Notes on a Nanobody Against a CHAP Domain-Containing Protein

The target is a CHAP domain-containing protein from Hymenobacter, and the binder is a nanobody; both chains are numbered sequentially from their first residue.

Target sequence: MTETGFNRGPKIKVYLASSGNVEGQPWCGAFVCWCLKVLGLKVPAGAGAAANWFPPERVIYRRGGAMKRKPKTGDCVGFIYGSRIGHVGFVDRWTDDFAITVEGNTGSGHGITREGDGVHKMRRLASQISLVSCWIPR

Starting nanobody sequence: QVQLQESGGGLVQAGGSLRLSCAASGTISNIFFTGWYRQAPGKEREFVATIFSSGGIYYADSVKGRFTISRDNAKNTVYLQMNSLKPEDTAVYYCAVLVIDDDFYAYWGQGTQVTVSS

Co-folded model of the target and the binder:
């Protein structure tokens, strides 16, 4: 849910439908689902929920923990809000200090925005990224 | 705002090769990825290959090892080299770009016919 109270719009509705969700629901997971489905790739059950993108067997990186391999373009990046994974996006580029991500249901990172309203490339410090999972086969 | 023009299709015998081109013009900043898709008569459009602006490359299982996607940034052109062609590869091939600019936009070309004769 955005601060405006709207997770609505023709494109947002398409993303939500791809994951079996409806207009008005948060759509960051639905956006990722839509993108992977366009690529013909597997998605998790309940792909509208950010947490379902991070089953333990798919996790390749955890902040402060093991790194099975360096994250790369197309991996899913997750963010823990309080006690749960509350947001998911894509890795565009990964470095030791930060990542460039592509995220739906997020702000541009400028001005006073409290709630995501679109799809944006974001610069995320390593300390902001909680975990990464792999859904694109090699 | 983005216009895509496919070329390089045609008739080829099984085992042959073709190289498709997807030339982009217009406002082409903020492309996230460029992909190739195909649609055979009476079938749904299916994914073939993609190249991310950051360099990641992915293929459908049915074309791995036979098709190669590449990009020439100077010409704003993405290529699909198709080798060891089979009659099953017969389809209209489309390119698409996904652009990220405050929102998500997909732009599609008009398609180019590939026909592989046995």
């Amino acid at each position: 849910m955005t601060e405006t109270g709207f997770n609505r719009g023709p494109k947002i509705k398409v993303y939500l439908a791809s994951s079996g969700n409806v207009e008005g629901q948060p759509w960051c997971g639905a956006f990722v689902c839509w993108c992977l489905k366009v690529l013909g790739l597997k998605v998790p059950a309940g792909a509208g929920a950010a947490a379902n993108w991070f089953p333990p067997e798919r996790v390749i990186y955890r902040r402060g923990g093991a790194m099975k391999r360096k994250p790369k373009t197309g991996d899913c990046v997750g963010f823990i809000y309080g006690s749960r994974i509350g947001h998911v996006g894509f890795v565009d580029r990964w470095t030791d200090d930060f990542a460039i991500t592509v995220e739906g249901n997020t702000g541009s990172g400028h001005g006073i925005t409290r709630e995501g309203d679109g799809v944006h490339k974001m610069r995320r410090l390593a300390s902001q990224i909680s975990l990464v999972s792999c859904w694109i086969p090699r | 705002q983005v216009q895509l023009q496919e070329s390089g299709g045609g008739l080829v015998q099984a085992g042959g090769s073709l190289r498709l081109s997807c030339a982009a013009s217009g406002t082409i900043s903020n492309i996230f990825f460029t992909g190739w898709y195909r649609q055979a008569p009476g079938k749904e459009r299916e994914f073939v290959a993609t190249i991310f602006s950051s360099g990641g490359i992915y293929y459908a299982d049915s074309v791995k090892g036979r098709f190669t996607i590449s990009r020439d940034n100077a010409k704003n052109t993405v290529y699909l080299q198709m080798n060891s062609l089979k009659p099953e590869d017969t389809a209209v091939y489309y390119c698409a770009v996904l652009v990220i600019d405050d929102d998500f936009y997909a732009y599609w070309g008009q398609g180019t016919q590939v026909t592989v004769s046995s």

Every structure, contact and binding effect described here is computed, not measured in a laboratory.

The first round makes one swap in CDR1, F32V. In the starting design, F32 lies against the target's F90, D92 and V102, all on strands. Predicted binding is essentially unchanged, so the starting design remains the working design. V32 has no steady contact with the target, but nearby CDR3 residues shift: L98 and A106 now meet the target's W34, and F104 reaches V102. These new contacts may make up for the lost aromatic ring.

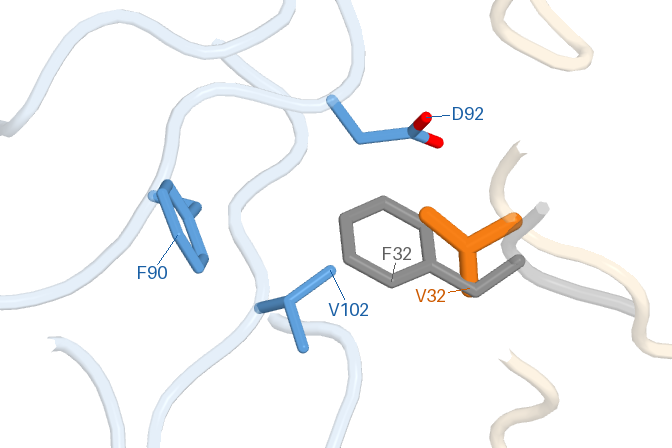
Close-up of F32V with target residues F90, D92 and V102; the old side chain is gray, the new one orange and the target's residues blue. Here and below, any dashes link polar atoms that lie close in one sampled model; the text goes by what most predictions agree on, which may be fewer bonds.

Next comes S54F in CDR2. S54 is a small polar residue that hydrogen-bonds to the target's T73 and D92, including the backbone of D92. With phenylalanine there, predicted binding is weaker, and the swap is dropped. The model does not place F54 with confidence, so its contacts cannot be read closely. A likely reason is that phenylalanine has no hydroxyl to replace the serine's hydrogen bonds.

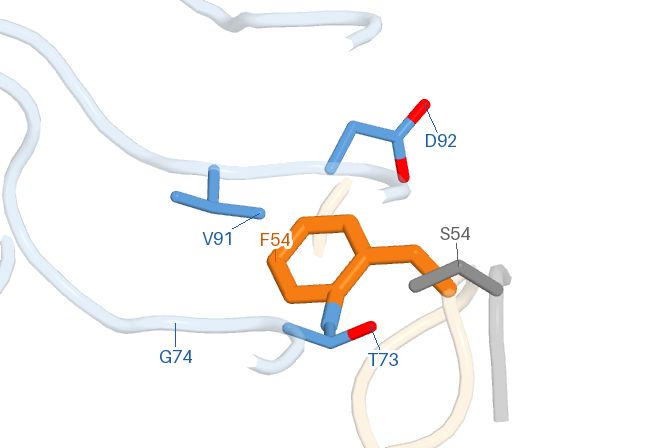
Close-up of S54F with target residues T73, G74, V91 and D92.

Two swaps arrive together in the next round: F33N in CDR1 and Y105S in CDR3. F33 rests on the target's L39, a helix residue, while Y105 lies against K11 in a loop. The pair is computed to be neutral, and the working design stays as it is. N33 still touches L39, S105 has only slight contact with K11, and neighboring aromatics pick up contacts with T73, I136 and P137. Those gains may offset the shorter side chain at 105, though the pair cannot be split into separate effects.

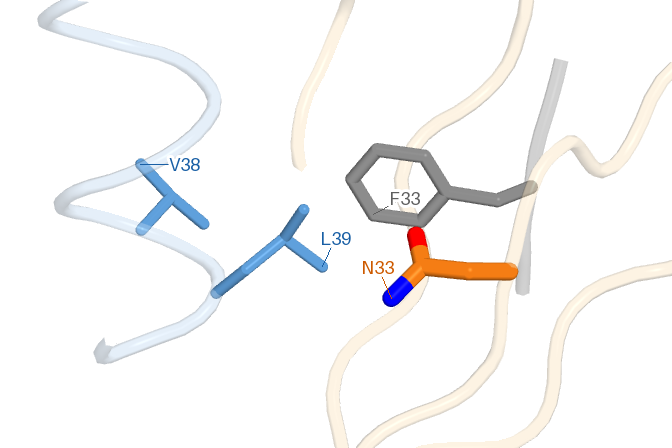
Close-up of F33N with target residues V38 and L39.

F32L and I100A are tried together. F32 has the contacts described earlier; I100, in CDR3, sits against V102, V119 and H120 of the target. Again there is no real change in predicted binding, and neither swap is kept. L32 holds on to F90 alone, and A100 makes only faint contact with V102 and K121. L98 gains contact with W34 and C35, which perhaps compensates for the hydrophobic surface lost at the two swapped positions.

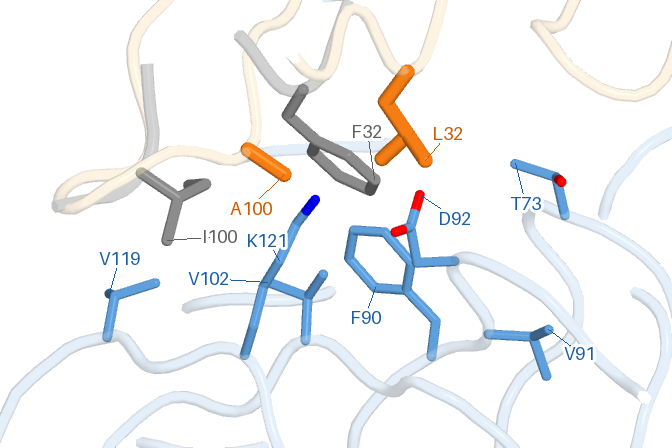
Close-up of F32L and I100A with target residues T73, F90, V91, D92, V102, V119 and K121.

The following round pairs S53H with Y58F, both in CDR2. S53 has slight contact with D92 and K121. Y58 uses its side chain to hydrogen-bond to the backbone of T73 and also lies against I136. Predicted binding comes out level with the working design, which is retained. H53 finds no steady contact. F58 cannot make the tyrosine's hydrogen bond, but it keeps I136 and adds P137, so hydrophobic contact may cover the loss.

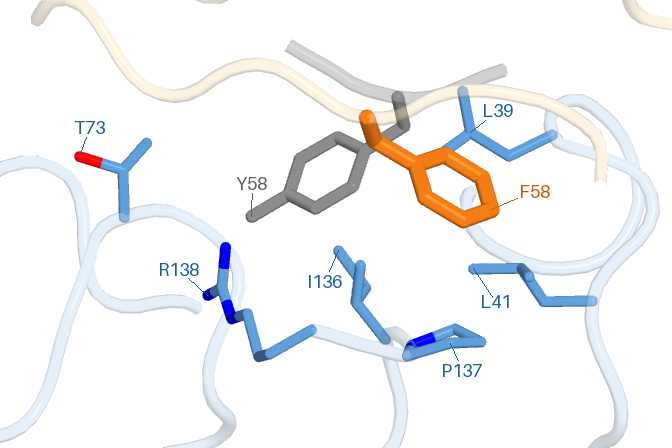
Close-up of Y58F with target residues L39, L41, T73, I136, P137 and R138.

Position 32 returns with F32W, where the phenylalanine being replaced touches F90, D92 and V102. This time predicted binding is stronger, and W32 enters the working design. The tryptophan stays against F90 and V102 and adds a hydrogen bond to D92, while L98 gains W34 and I100 loses V119. A plausible reason is that tryptophan offers a broad aromatic surface together with a polar group that phenylalanine, valine and leucine all lack.

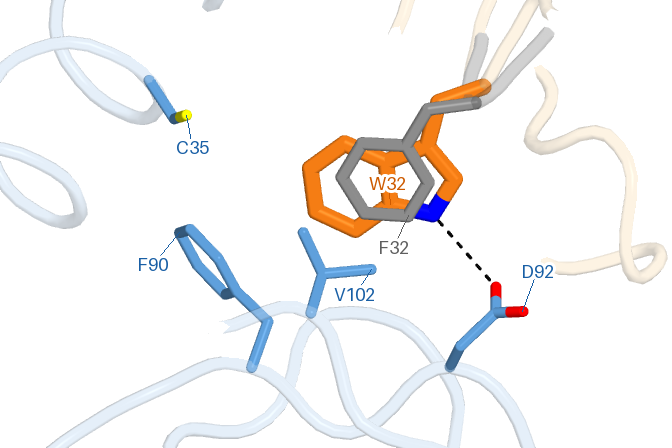
Close-up of F32W with target residues C35, F90, D92 and V102.

Y58W is a single swap in CDR2. As before, Y58 hydrogen-bonds to the backbone of T73 and lies against I136. The larger ring leaves predicted binding about where it was, and tyrosine stays. W58 keeps both of those interactions and adds contact with K72 and the side of T73. Extra contact does not always bring a predicted gain, and nothing in the contacts explains why it brings none here.

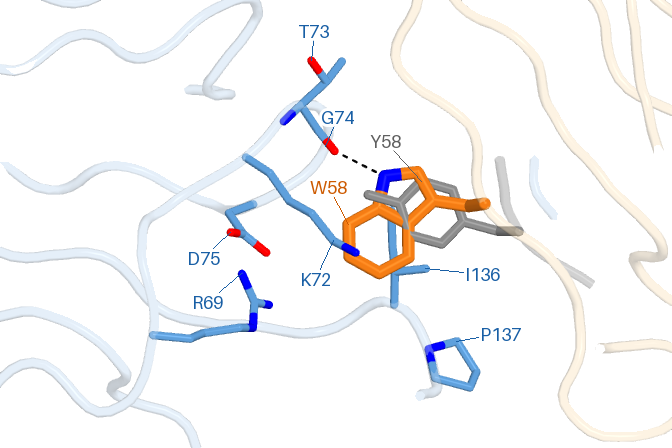
Close-up of Y58W with target residues R69, K72, T73, G74, D75, I136 and P137.

Now D102L, in CDR3. In this model of the working design, D102 pairs through its backbone with the backbone of the target's M1. Swapping it is computed to be neither favorable nor unfavorable, and D102 is kept. L102 has no steady contact, and two framework residues, Y37 and F47, lose their hold on V38 and L39. On contacts alone one might expect a penalty, so the level result goes unexplained.

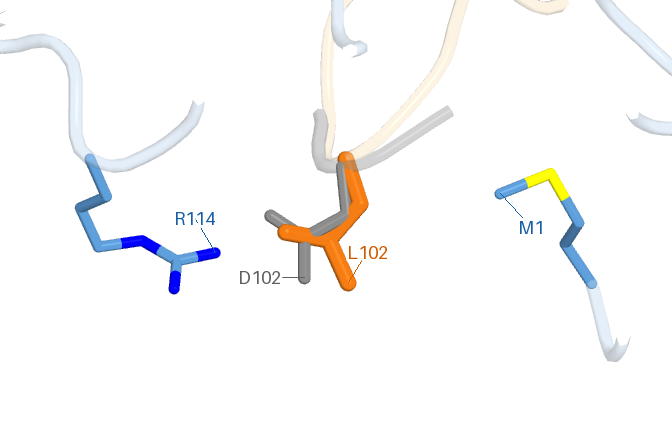
Close-up of D102L with target residues M1 and R114.

S54G and G56L change two CDR2 positions at once. S54 has its hydrogen bonds to T73 and D92, and G56 grazes T73. The two together leave predicted binding unchanged, so neither is adopted. G54 has no steady contact, L56 settles against T73, and F104 loses the hydrogen bond its backbone made to K11. Leucine's added hydrophobic contact may balance what glycine gives up, but the pair does not show what either swap does alone.

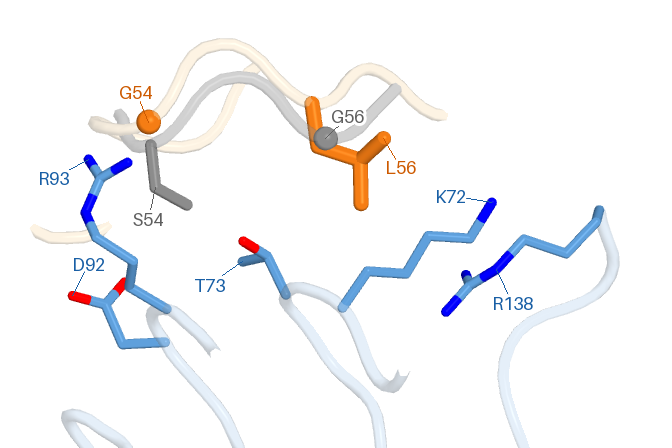
Close-up of S54G and G56L with target residues K72, T73, D92, R93 and R138.

Another pair falls in CDR3: F104Y and A106M. F104 sits among Y15, F31, W34, C35, V102 and V119, and its backbone hydrogen-bonds to K11; A106 has no steady contact. Together they are computed to be favorable, and both join the working design. Y104 keeps the backbone bond and the contacts with Y15, W34 and V119, and it also lies against K11. M106 lightly meets W34 and V38, and I100 regains V119 and H120. Methionine's longer hydrophobic side chain may help, but the gain belongs to the pair.

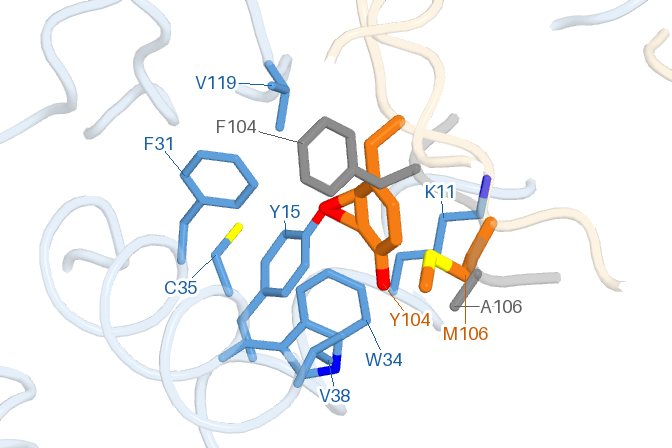
Close-up of F104Y and A106M with target residues K11, Y15, F31, W34, C35, V38 and V119.

F33V and M106D are tested together, replacing a phenylalanine that rests on L39 and the methionine that lightly meets W34 and V38. Predicted binding is far weaker, and both are rejected. V33 only grazes L39, D106 only grazes W34, and Y37 loses its hydrogen bond to the backbone of V38. A charged aspartate probably suits this hydrophobic patch poorly, but the shorter side chain at 33 may be just as much to blame.

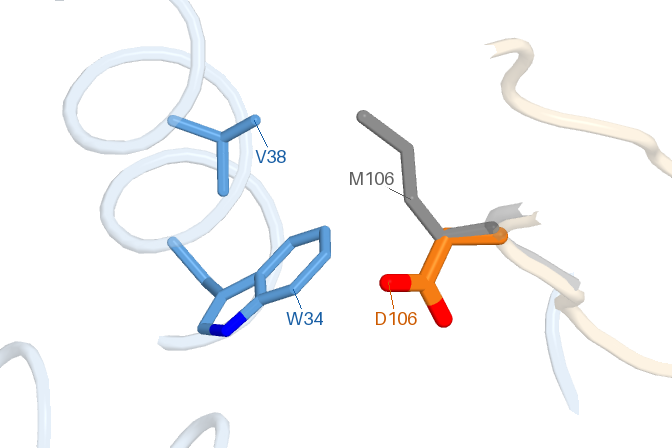
Close-up of M106D with target residues W34 and V38.

F52L is a lone swap in CDR2, where F52 lies against T73. The change is computed to be strongly unfavorable, and phenylalanine stays. Yet L52 still touches T73, and M106 even gains V38, while I100 loses H120. These contacts do not account for so large a drop; the loss of the aromatic ring is one possible cause.

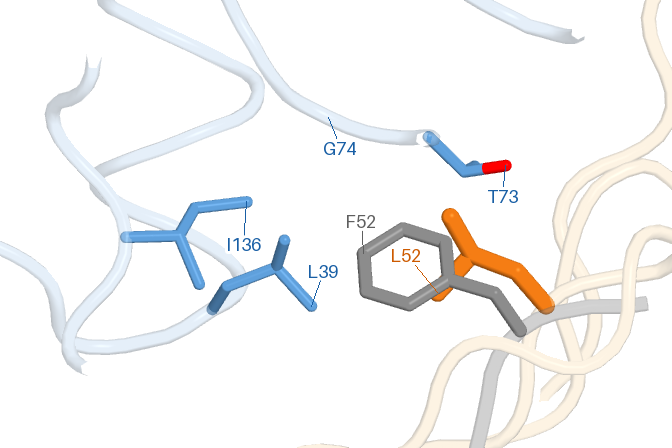
Close-up of F52L with target residues L39, T73, G74 and I136.

S54T brings another side chain to position 54, where S54 now hydrogen-bonds to T73 and rests against it. Predicted binding is stronger, and T54 is carried forward. Threonine keeps the hydrogen bond to T73 and lies against D92, and neighboring F52 gains I136. The likely advantage is that threonine retains serine's hydroxyl and adds a small methyl group.

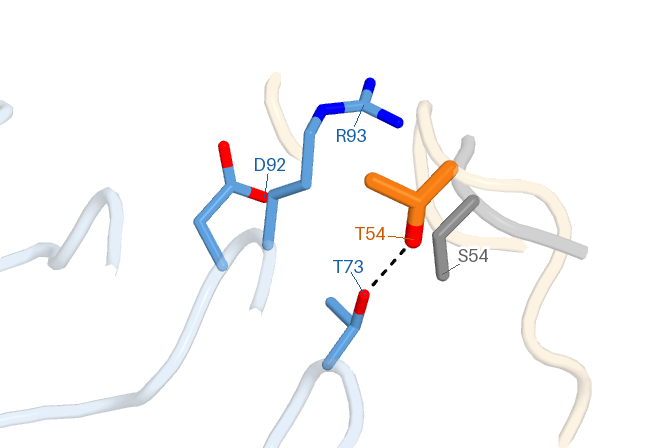
Close-up of S54T with target residues T73, D92 and R93.

From there, T54H replaces the threonine that bonds to T73 and touches D92. Predicted binding is weaker, so T54 remains. H54 hydrogen-bonds to D92 and rests on it, but the bond to T73 is gone, and D102 loses its backbone pairing with V119. Histidine's larger ring may fit less well here than a compact hydroxyl side chain.

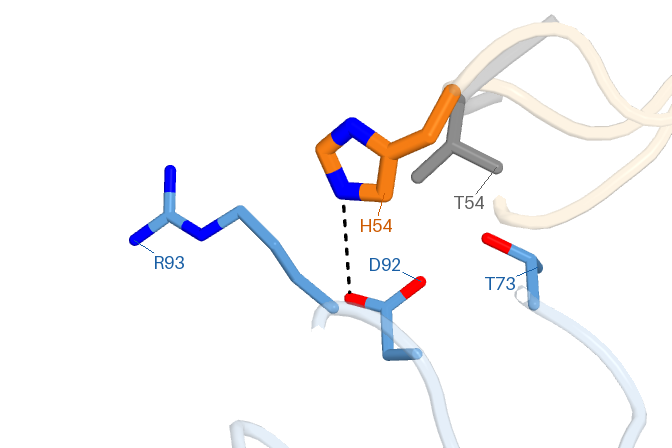
Close-up of T54H with target residues T73, D92 and R93.

Y104E puts a potentially charged side chain where Y104 lies against Y15, F31, W34 and V119. Predicted binding holds steady, and the working design keeps its tyrosine. E104 hydrogen-bonds to Y15, its backbone bonds to K11, and it still touches K11, Y15, W34 and V119. Elsewhere, D102 loses its pairing with V119 and M106 loses W34. The new polar interactions, including glutamate's likely attraction to the lysine, may offset those losses.

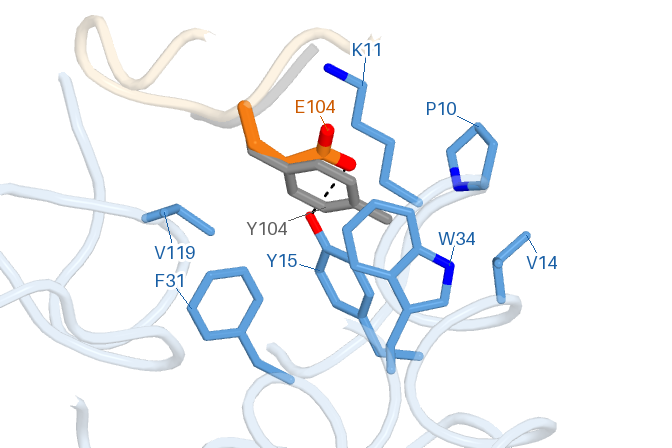
Close-up of Y104E with target residues P10, K11, V14, Y15, F31, W34 and V119.

The overall best design is therefore the one carrying F32W, S54T, F104Y and A106M, and its predicted binding is far stronger than the starting design's.

Final nanobody sequence: QVQLQESGGGLVQAGGSLRLSCAASGTISNIWFTGWYRQAPGKEREFVATIFSTGGIYYADSVKGRFTISRDNAKNTVYLQMNSLKPEDTAVYYCAVLVIDDDYYMYWGQGTQVTVSS

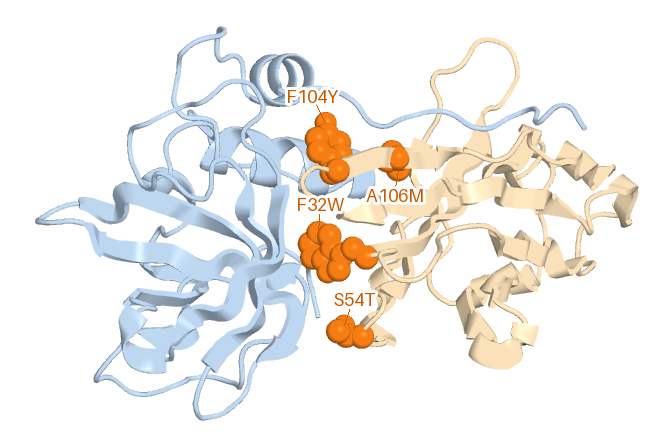
The whole final complex, with the target pale blue, the binder pale orange and the side chains that differ from the start shown as orange spheres.

What does this target want from a binder? The predictions favor a broad aromatic at 32 that can also hydrogen-bond: tryptophan meets F90, V102 and D92, while phenylalanine, valine and leucine offer no such gain. At 54 they favor a compact hydroxyl side chain, threonine above serine, near T73 and D92; phenylalanine and histidine are best avoided. Glycine there came out level, but only alongside G56L.

At 52, keep phenylalanine, since leucine carries a large predicted penalty. Position 58 is more forgiving: tryptophan is level with tyrosine, as is phenylalanine when paired with S53H. In CDR3, tyrosine at 104 and methionine at 106 are favored as a pair beside the target's W34, although glutamate at 104 is also tolerated. Aspartate at 106 and valine at 33 are a poor combination, with the blame unassigned. Asparagine at 33 passes alongside Y105S, so that position need not be strictly hydrophobic. The broader lesson is to match each side chain to its local patch, and not to assume that more contacts mean stronger predicted binding.